# Designing a minibinder against elongation factor P

The target is elongation factor P, a bacterial protein that helps ribosomes translate runs of proline. The site is a surface made mostly of strands, where tyrosines and aliphatic side chains lie among histidines and acidic residues.

Target sequence, possibly one domain of the protein: MPELRPGMAIKYEGDIYLIIDFQHIHMGRGGATTRTKMKNLRTGQVKEVSLRDSDVIEEVRIDRRPAHFSYVEGEFYHFLDSETYEDIIFTKEQIEDFLGYLKEAQEVTVLYAENSPITLELPTYVVLEVVETDPGLKGDTASGGSKPAKLETGIVVQVPLFIKIGDKIKVDTRNGKYIERVI

Starting binder, 67 residues long: DEEEIFIYYFRKFLRRFKKLIKNYKRKLEEEGEEAYYIYNPRNLFENFLDLFEIFLEEYEEALEEER

The binder's first helix meets target Tyr85 and Glu86, a loop covers target Asp87 and Ile89, and its second helix runs past target His68, Ser70 and Tyr71. All structures and outcomes here are computed predictions, with no experiment to confirm them. Each design adds mutations to the running best, initially the starting binder. Residues belong to the binder unless marked as the target's.

1. Should asparagine 43 to aspartate with asparagine 47 to tyrosine be avoided? Yes, predicted binding drops sharply. In the second helix, Asn43 hydrogen-bonds to target Tyr71, while Asn47 bonds to target Ser70 and touches target Tyr71 and Leu80. The variant cannot be placed reliably, so its contacts are unknown. A new charge and a bulky ring may both fit poorly in this polar patch.

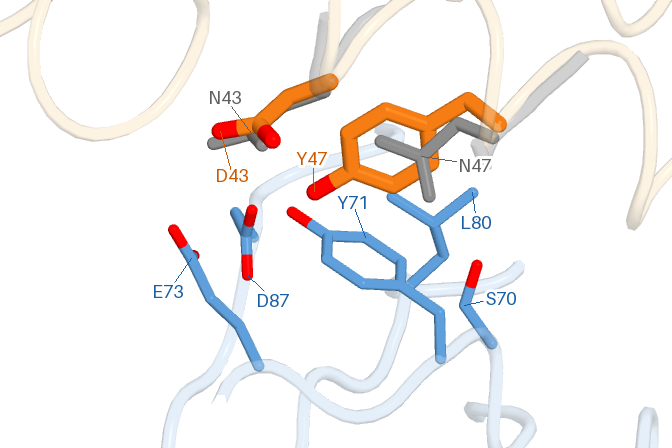
Asn43 to aspartate and Asn47 to tyrosine, overlaid on the earlier pose, with old side chains gray, new ones orange, and target Ser70, Tyr71 and Leu80 blue. The close-ups each come from a single predicted structure, whose polar contacts are dashed; the description keeps to bonds found in a majority of the models.

2. What do asparagine 23 to serine and isoleucine 54 to proline do to the interaction? They loosen it greatly in the prediction, leaving no dependable arrangement. Asn23, in the first helix, hydrogen-bonds to the backbone of target Tyr85, and Ile54 rests against target His68 and Ala105. Serine may be too short for that bond, and proline probably distorts the second helix.

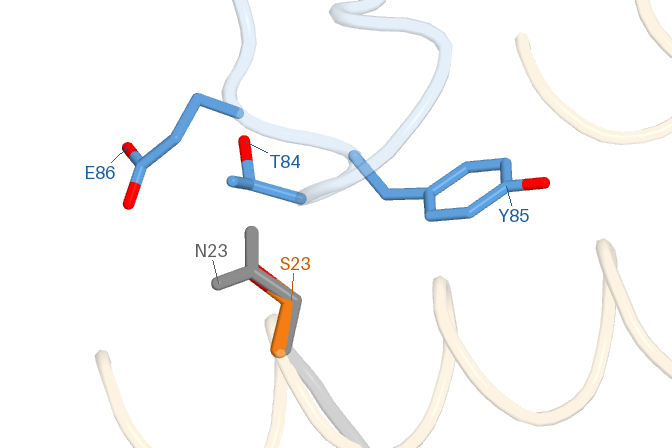
Asn23 to serine, overlaid near target Thr84, Tyr85 and Glu86.

3. With arginine 16 to tryptophan and lysine 19 to leucine, is the binder expected to hold on as well as before? No, far less well, and its position becomes uncertain. Both original side chains reach from the first helix to target Tyr85. Long, flexible, positive residues plausibly suit this ring and its acidic neighbours better than hydrophobic ones do.

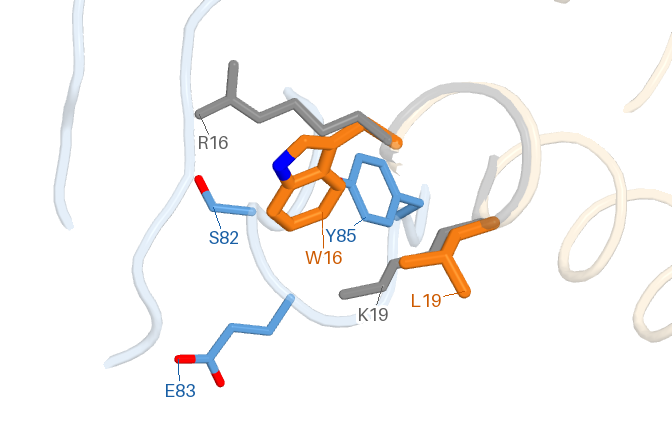
Arg16 to tryptophan and Lys19 to leucine, overlaid near target Glu83 and Tyr85.

4. Should lysine 27 to tyrosine with isoleucine 38 to proline be avoided? Yes, modelled binding falls steeply, and no trustworthy complex emerges. Lys27 forms a salt bridge from the first helix to target Glu86, while Ile38 in the loop touches target Asp87 and Ile89. Tyrosine cannot keep that charge pairing, though either mutation could be responsible.

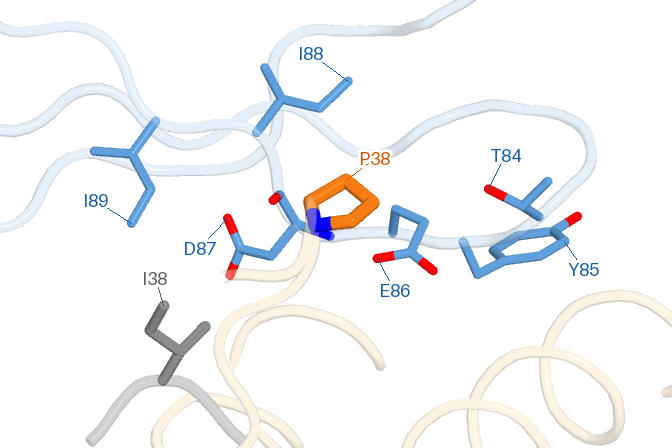
Ile38 to proline, overlaid near target Glu86, Asp87 and Ile89.

5. What do phenylalanine 6 to leucine, lysine 18 to glutamate and isoleucine 38 to proline do to the interaction? They are predicted to tighten it, and all three enter the running best. Positions 6 and 18, in the first helix, make no steady target contact before or after. Pro38 touches target Ile89 but, unlike isoleucine, not target Asp87. Arg16, Lys19 and Asn23 gain hydrogen bonds along target residues 83 to 85, while Tyr39 loses its bond to target Asp87. Proline may stiffen the loop, but no single mutation can take the credit.

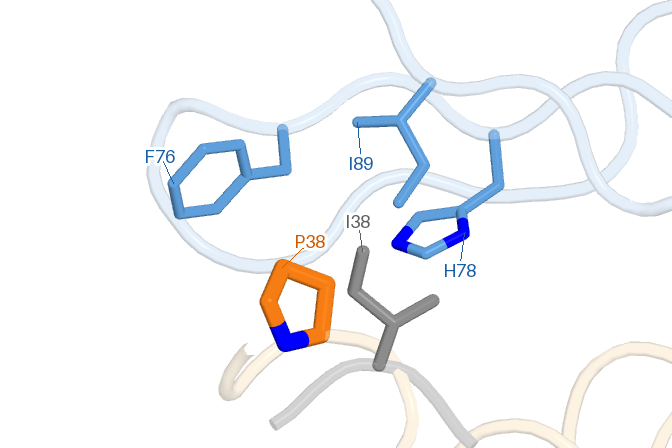
Ile38 to proline near target Phe76, His78 and Ile89, with the old binder laid onto the new pose.

6. Does the modelled binder hold on as well after leucine 20 to glutamine, asparagine 43 to threonine and asparagine 47 to valine? No, much less well, with no clear placement. Leu20 in the first helix touches target Leu80, and the two asparagines between them hydrogen-bond to target Ser70, Tyr71, His78 and Asp87. Valine's side chain cannot hydrogen-bond and threonine has less reach, so this network probably suffers.

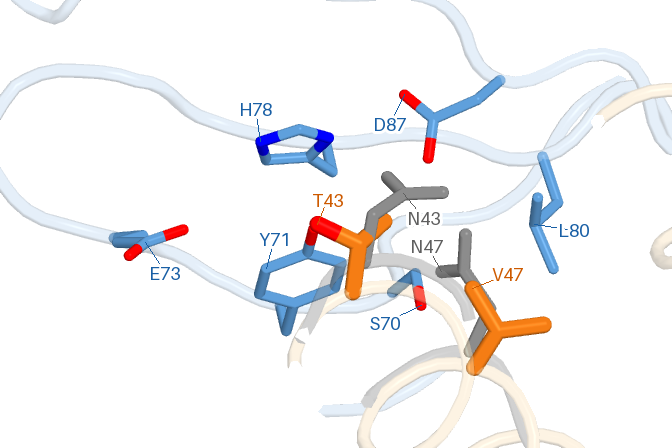
Asn43 to threonine and Asn47 to valine, overlaid near target Ser70, Tyr71, His78 and Asp87.

7. Should tyrosine 39 to asparagine with glutamate 46 to valine be avoided? Yes, computed binding is far weaker, and the new contacts cannot be read. Tyr39 in the loop lies against target Asp87 and Ile89, and Glu46 in the second helix against target Tyr71. Both replacements are shorter and may leave those surfaces uncovered.

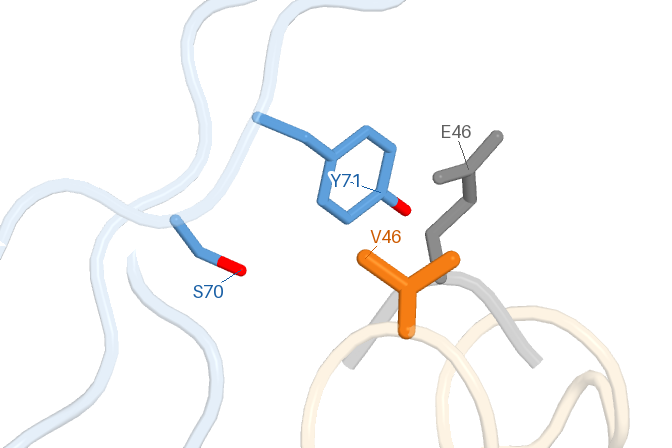
Glu46 to valine beside target Ser70 and Tyr71.

8. What happens to the interaction with lysine 27 to alanine and proline 38 back to isoleucine? It loosens greatly in the prediction, with no settled binding position. Lys27 only grazes target Glu86 in the running best, and Pro38 contacts target Ile89. The starting binder tolerates isoleucine here, which, together with design 4, casts suspicion on losing Lys27. Its faint contact does not explain so large a drop, however.

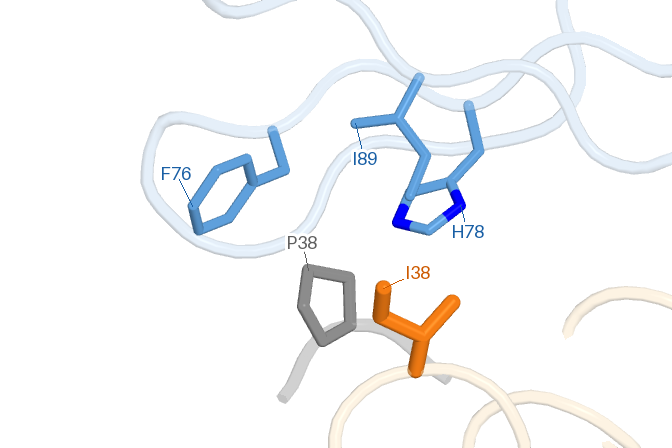
Pro38 to isoleucine, overlaid near target Phe76, His78 and Ile89.

9. Is a variant with arginine 42 to lysine and leucine 51 to alanine predicted to keep its hold? No, it holds far less well and cannot be positioned with confidence. From the second helix, Arg42 forms a salt bridge with target Glu73, and Leu51 nestles against target Leu80 and Tyr85. Lysine keeps the charge but changes its geometry, while alanine probably leaves a gap in the hydrophobic contact.

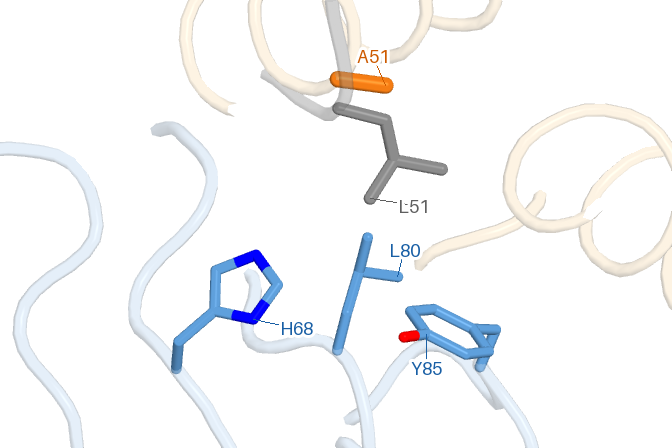
Leu51 to alanine, overlaid near target His68, Leu80 and Tyr85.

10. Should asparagine 43 to aspartate with glutamate 46 to tyrosine be avoided? Yes, expected binding drops heavily, leaving the complex unresolved. Asn43 hydrogen-bonds to target Tyr71, His78 and Asp87, and Glu46 leans on target Tyr71. Aspartate lacks the amide's hydrogen-bond donor and may repel target Asp87. That reading also fits design 1, although neither design tests aspartate alone.

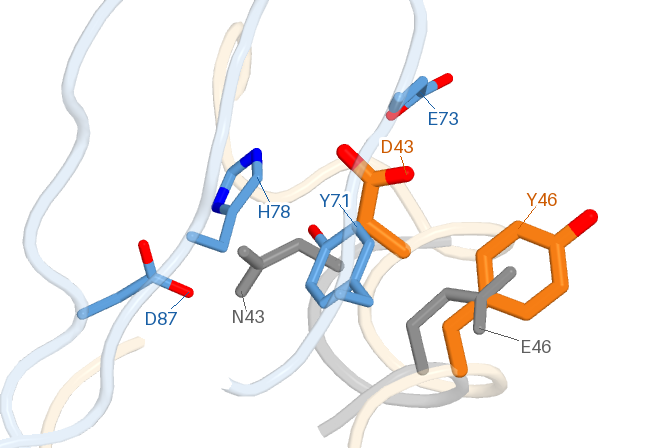
Asn43 to aspartate and Glu46 to tyrosine, overlaid near target Tyr71, His78 and Asp87.

11. What do arginine 26 to leucine and tyrosine 36 to leucine do to the interaction? They weaken it severely in the model, and no reliable fit remains. Arg26 in the first helix makes a salt bridge with target Glu86, whereas Tyr36 in the loop only brushes target Ile89. Losing the charge pair seems the likelier cause.

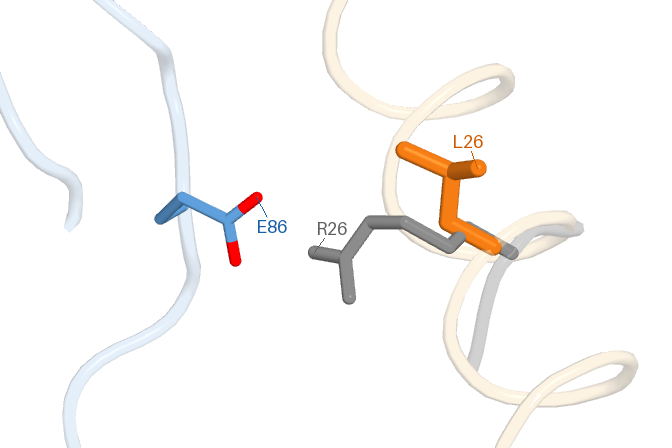
Arg26 to leucine, overlaid near target Glu86.

12. With lysine 25 to alanine and phenylalanine 45 to tyrosine, does the modelled binder still hold on as well? Yes, and even better, so both join the running best. Neither position, one in each helix, steadily touches the target before or after. Elsewhere, Lys27, Tyr37 and Pro38 gain contacts with target Glu86, Ile89 and Asp87 respectively, while the first-helix hydrogen bonds gained in design 5 disappear. The benefit appears indirect, and the contacts do not reveal its cause.

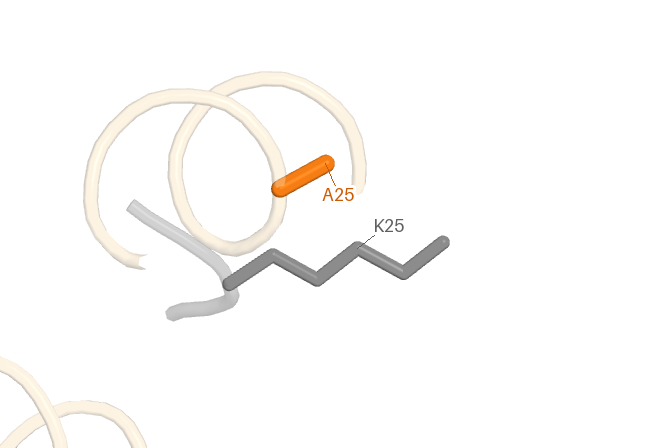
Lys25 to alanine, with no target residue close enough to draw.

13. Should asparagine 23 to aspartate with isoleucine 54 to asparagine be avoided? Yes, predicted binding plunges, and the binder's placement is unclear. Asn23 bonds to the backbone of target Tyr85 and touches target Glu86, an awkward neighbour for another negative charge. Ile54 contacts target His68 and Ala105, where a polar amide may be a poor substitute.

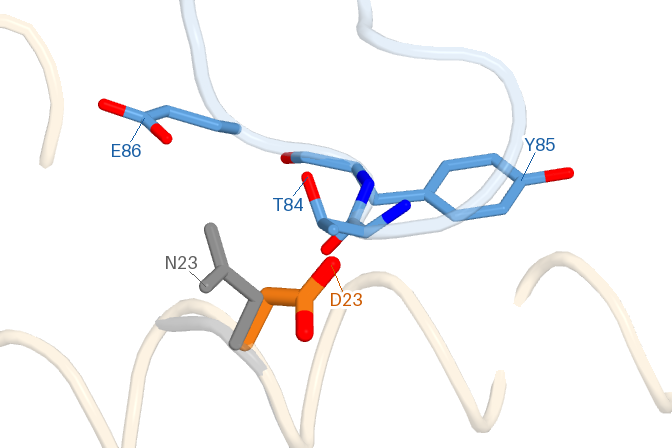
Asn23 to aspartate, overlaid near target Thr84, Tyr85 and Glu86.

14. What do leucine 14 to methionine and glutamate 31 to glutamine do to the interaction? They loosen the computed interaction greatly, leaving no credible complex. Neither of these first-helix positions has a steady target contact in the running best, and both changes are chemically mild. The contacts do not explain this result.

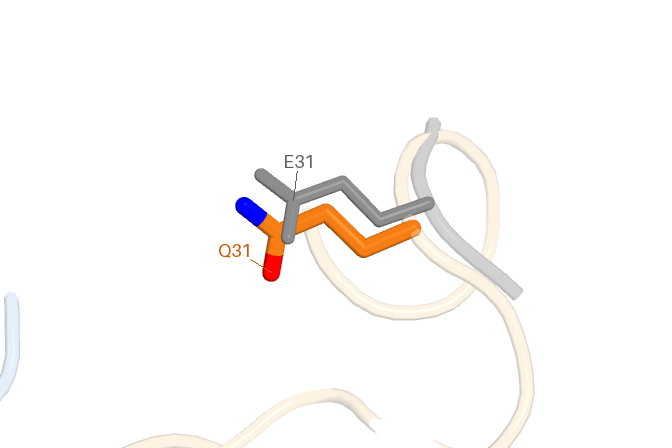
Glu31 to glutamine, overlaid on the earlier pose, with no target residue close enough to draw.

15. Is the binder expected to hold on as well with isoleucine 21 to leucine and aspartate 50 to valine? Yes, better still, and both are carried forward. Position 21 has no steady target contact either way. In the second helix, Asp50 hydrogen-bonds to target His68 and Ser70, whereas Val50 sits against both and also reaches target Ala105. Arg42 gains contact with target Tyr71 and a bond to the backbone of target Val72, though some packing is lost, including that of Leu20 against target Leu80. Valine may help because it is less costly to bury than a charge, but Leu21 could contribute too.

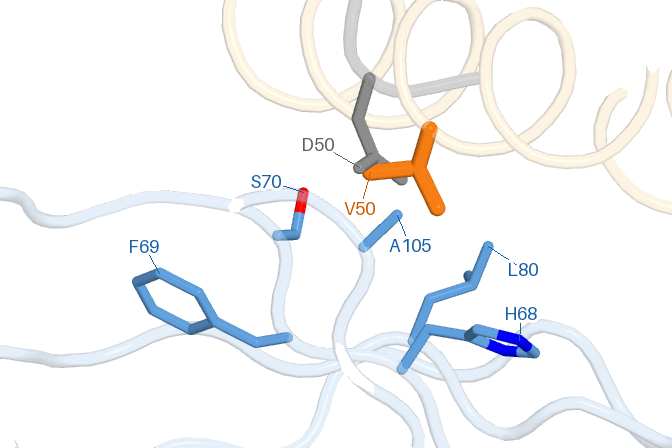
Asp50 to valine beside target His68, Ser70 and Ala105.

16. Should arginine 42 to lysine with leucine 51 to phenylalanine be avoided? Yes, modelled binding is much poorer, with the new contacts undetermined. Arg42 now lies against target Tyr71 and bonds to the backbone of target Val72, while Leu51 touches target Leu80. Lysine may not reproduce arginine's contacts, and phenylalanine may crowd its space. As in design 9, the two effects cannot be separated.

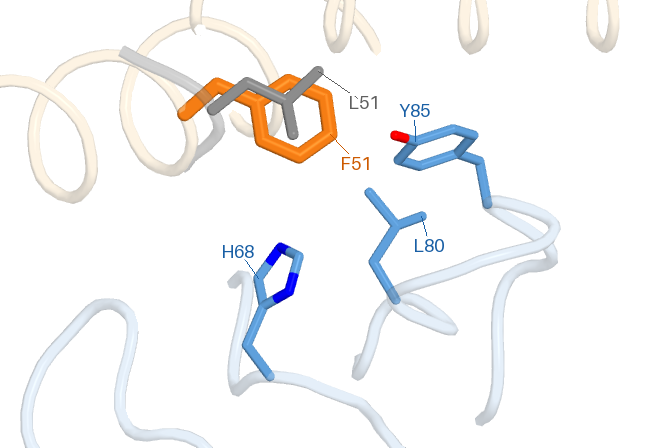
Leu51 to phenylalanine beside target His68, Leu80 and Tyr85.

17. What do valine 50 to histidine and leucine 51 to valine do to the interaction? They are predicted to loosen it greatly. His50 keeps valine's contacts and adds hydrogen bonds to target His68 and the backbone of target Phe69. Val51 touches target Tyr85 instead of target Leu80. The first helix regains hydrogen bonds, but Asn23, Lys27 and Arg42 lose packing contacts. The added bonds apparently fail to make up for the altered fit.

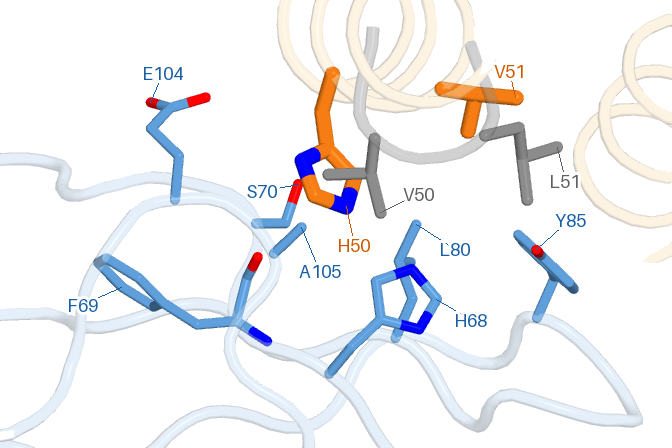
Val50 to histidine and Leu51 to valine beside target His68, Phe69, Leu80 and Tyr85.

The overall best is design 15, predicted to bind far better than the start and with a confidently modelled interface. It carries Leu6, Glu18 and Pro38 from design 5, Ala25 and Tyr45 from design 12, and its own Leu21 and Val50.

Final sequence: DEEEILIYYFRKFLRRFEKLLKNYARKLEEEGEEAYYPYNPRNLYENFLVLFEIFLEEYEEALEEER

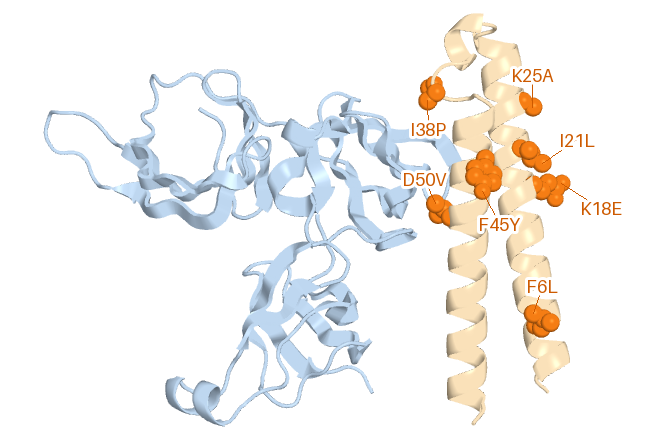
The final complex, with the target pale blue, the binder pale orange and side chains that differ from the start as orange spheres.

So what does this target want from a binder? Along the first helix, the predictions favor Arg16, Lys19 and Leu20 against target Tyr85, a neutral amide at 23 for that residue's backbone, and positive side chains at 26 and 27 for target Glu86. In the loop, they favor Pro38 flanked by tyrosines, together covering target Asp87 and Ile89.

Along the second helix, they favor asparagines at 43 and 47 for hydrogen bonds to target Ser70, Tyr71 and Asp87, with the long side chains of Arg42 and Glu46 against target Tyr71. Medium-sized hydrophobic residues at 50, 51 and 54 suit the patch around target His68, Leu80 and Ala105.

The predictions disfavor designs that put aspartate at 23 or 43, remove the first helix's positive charges at the interface, resize Leu51 or place proline within the second helix. Because every design combines mutations, these preferences are inferences, and even positions with no target contact can shift predicted binding in either direction.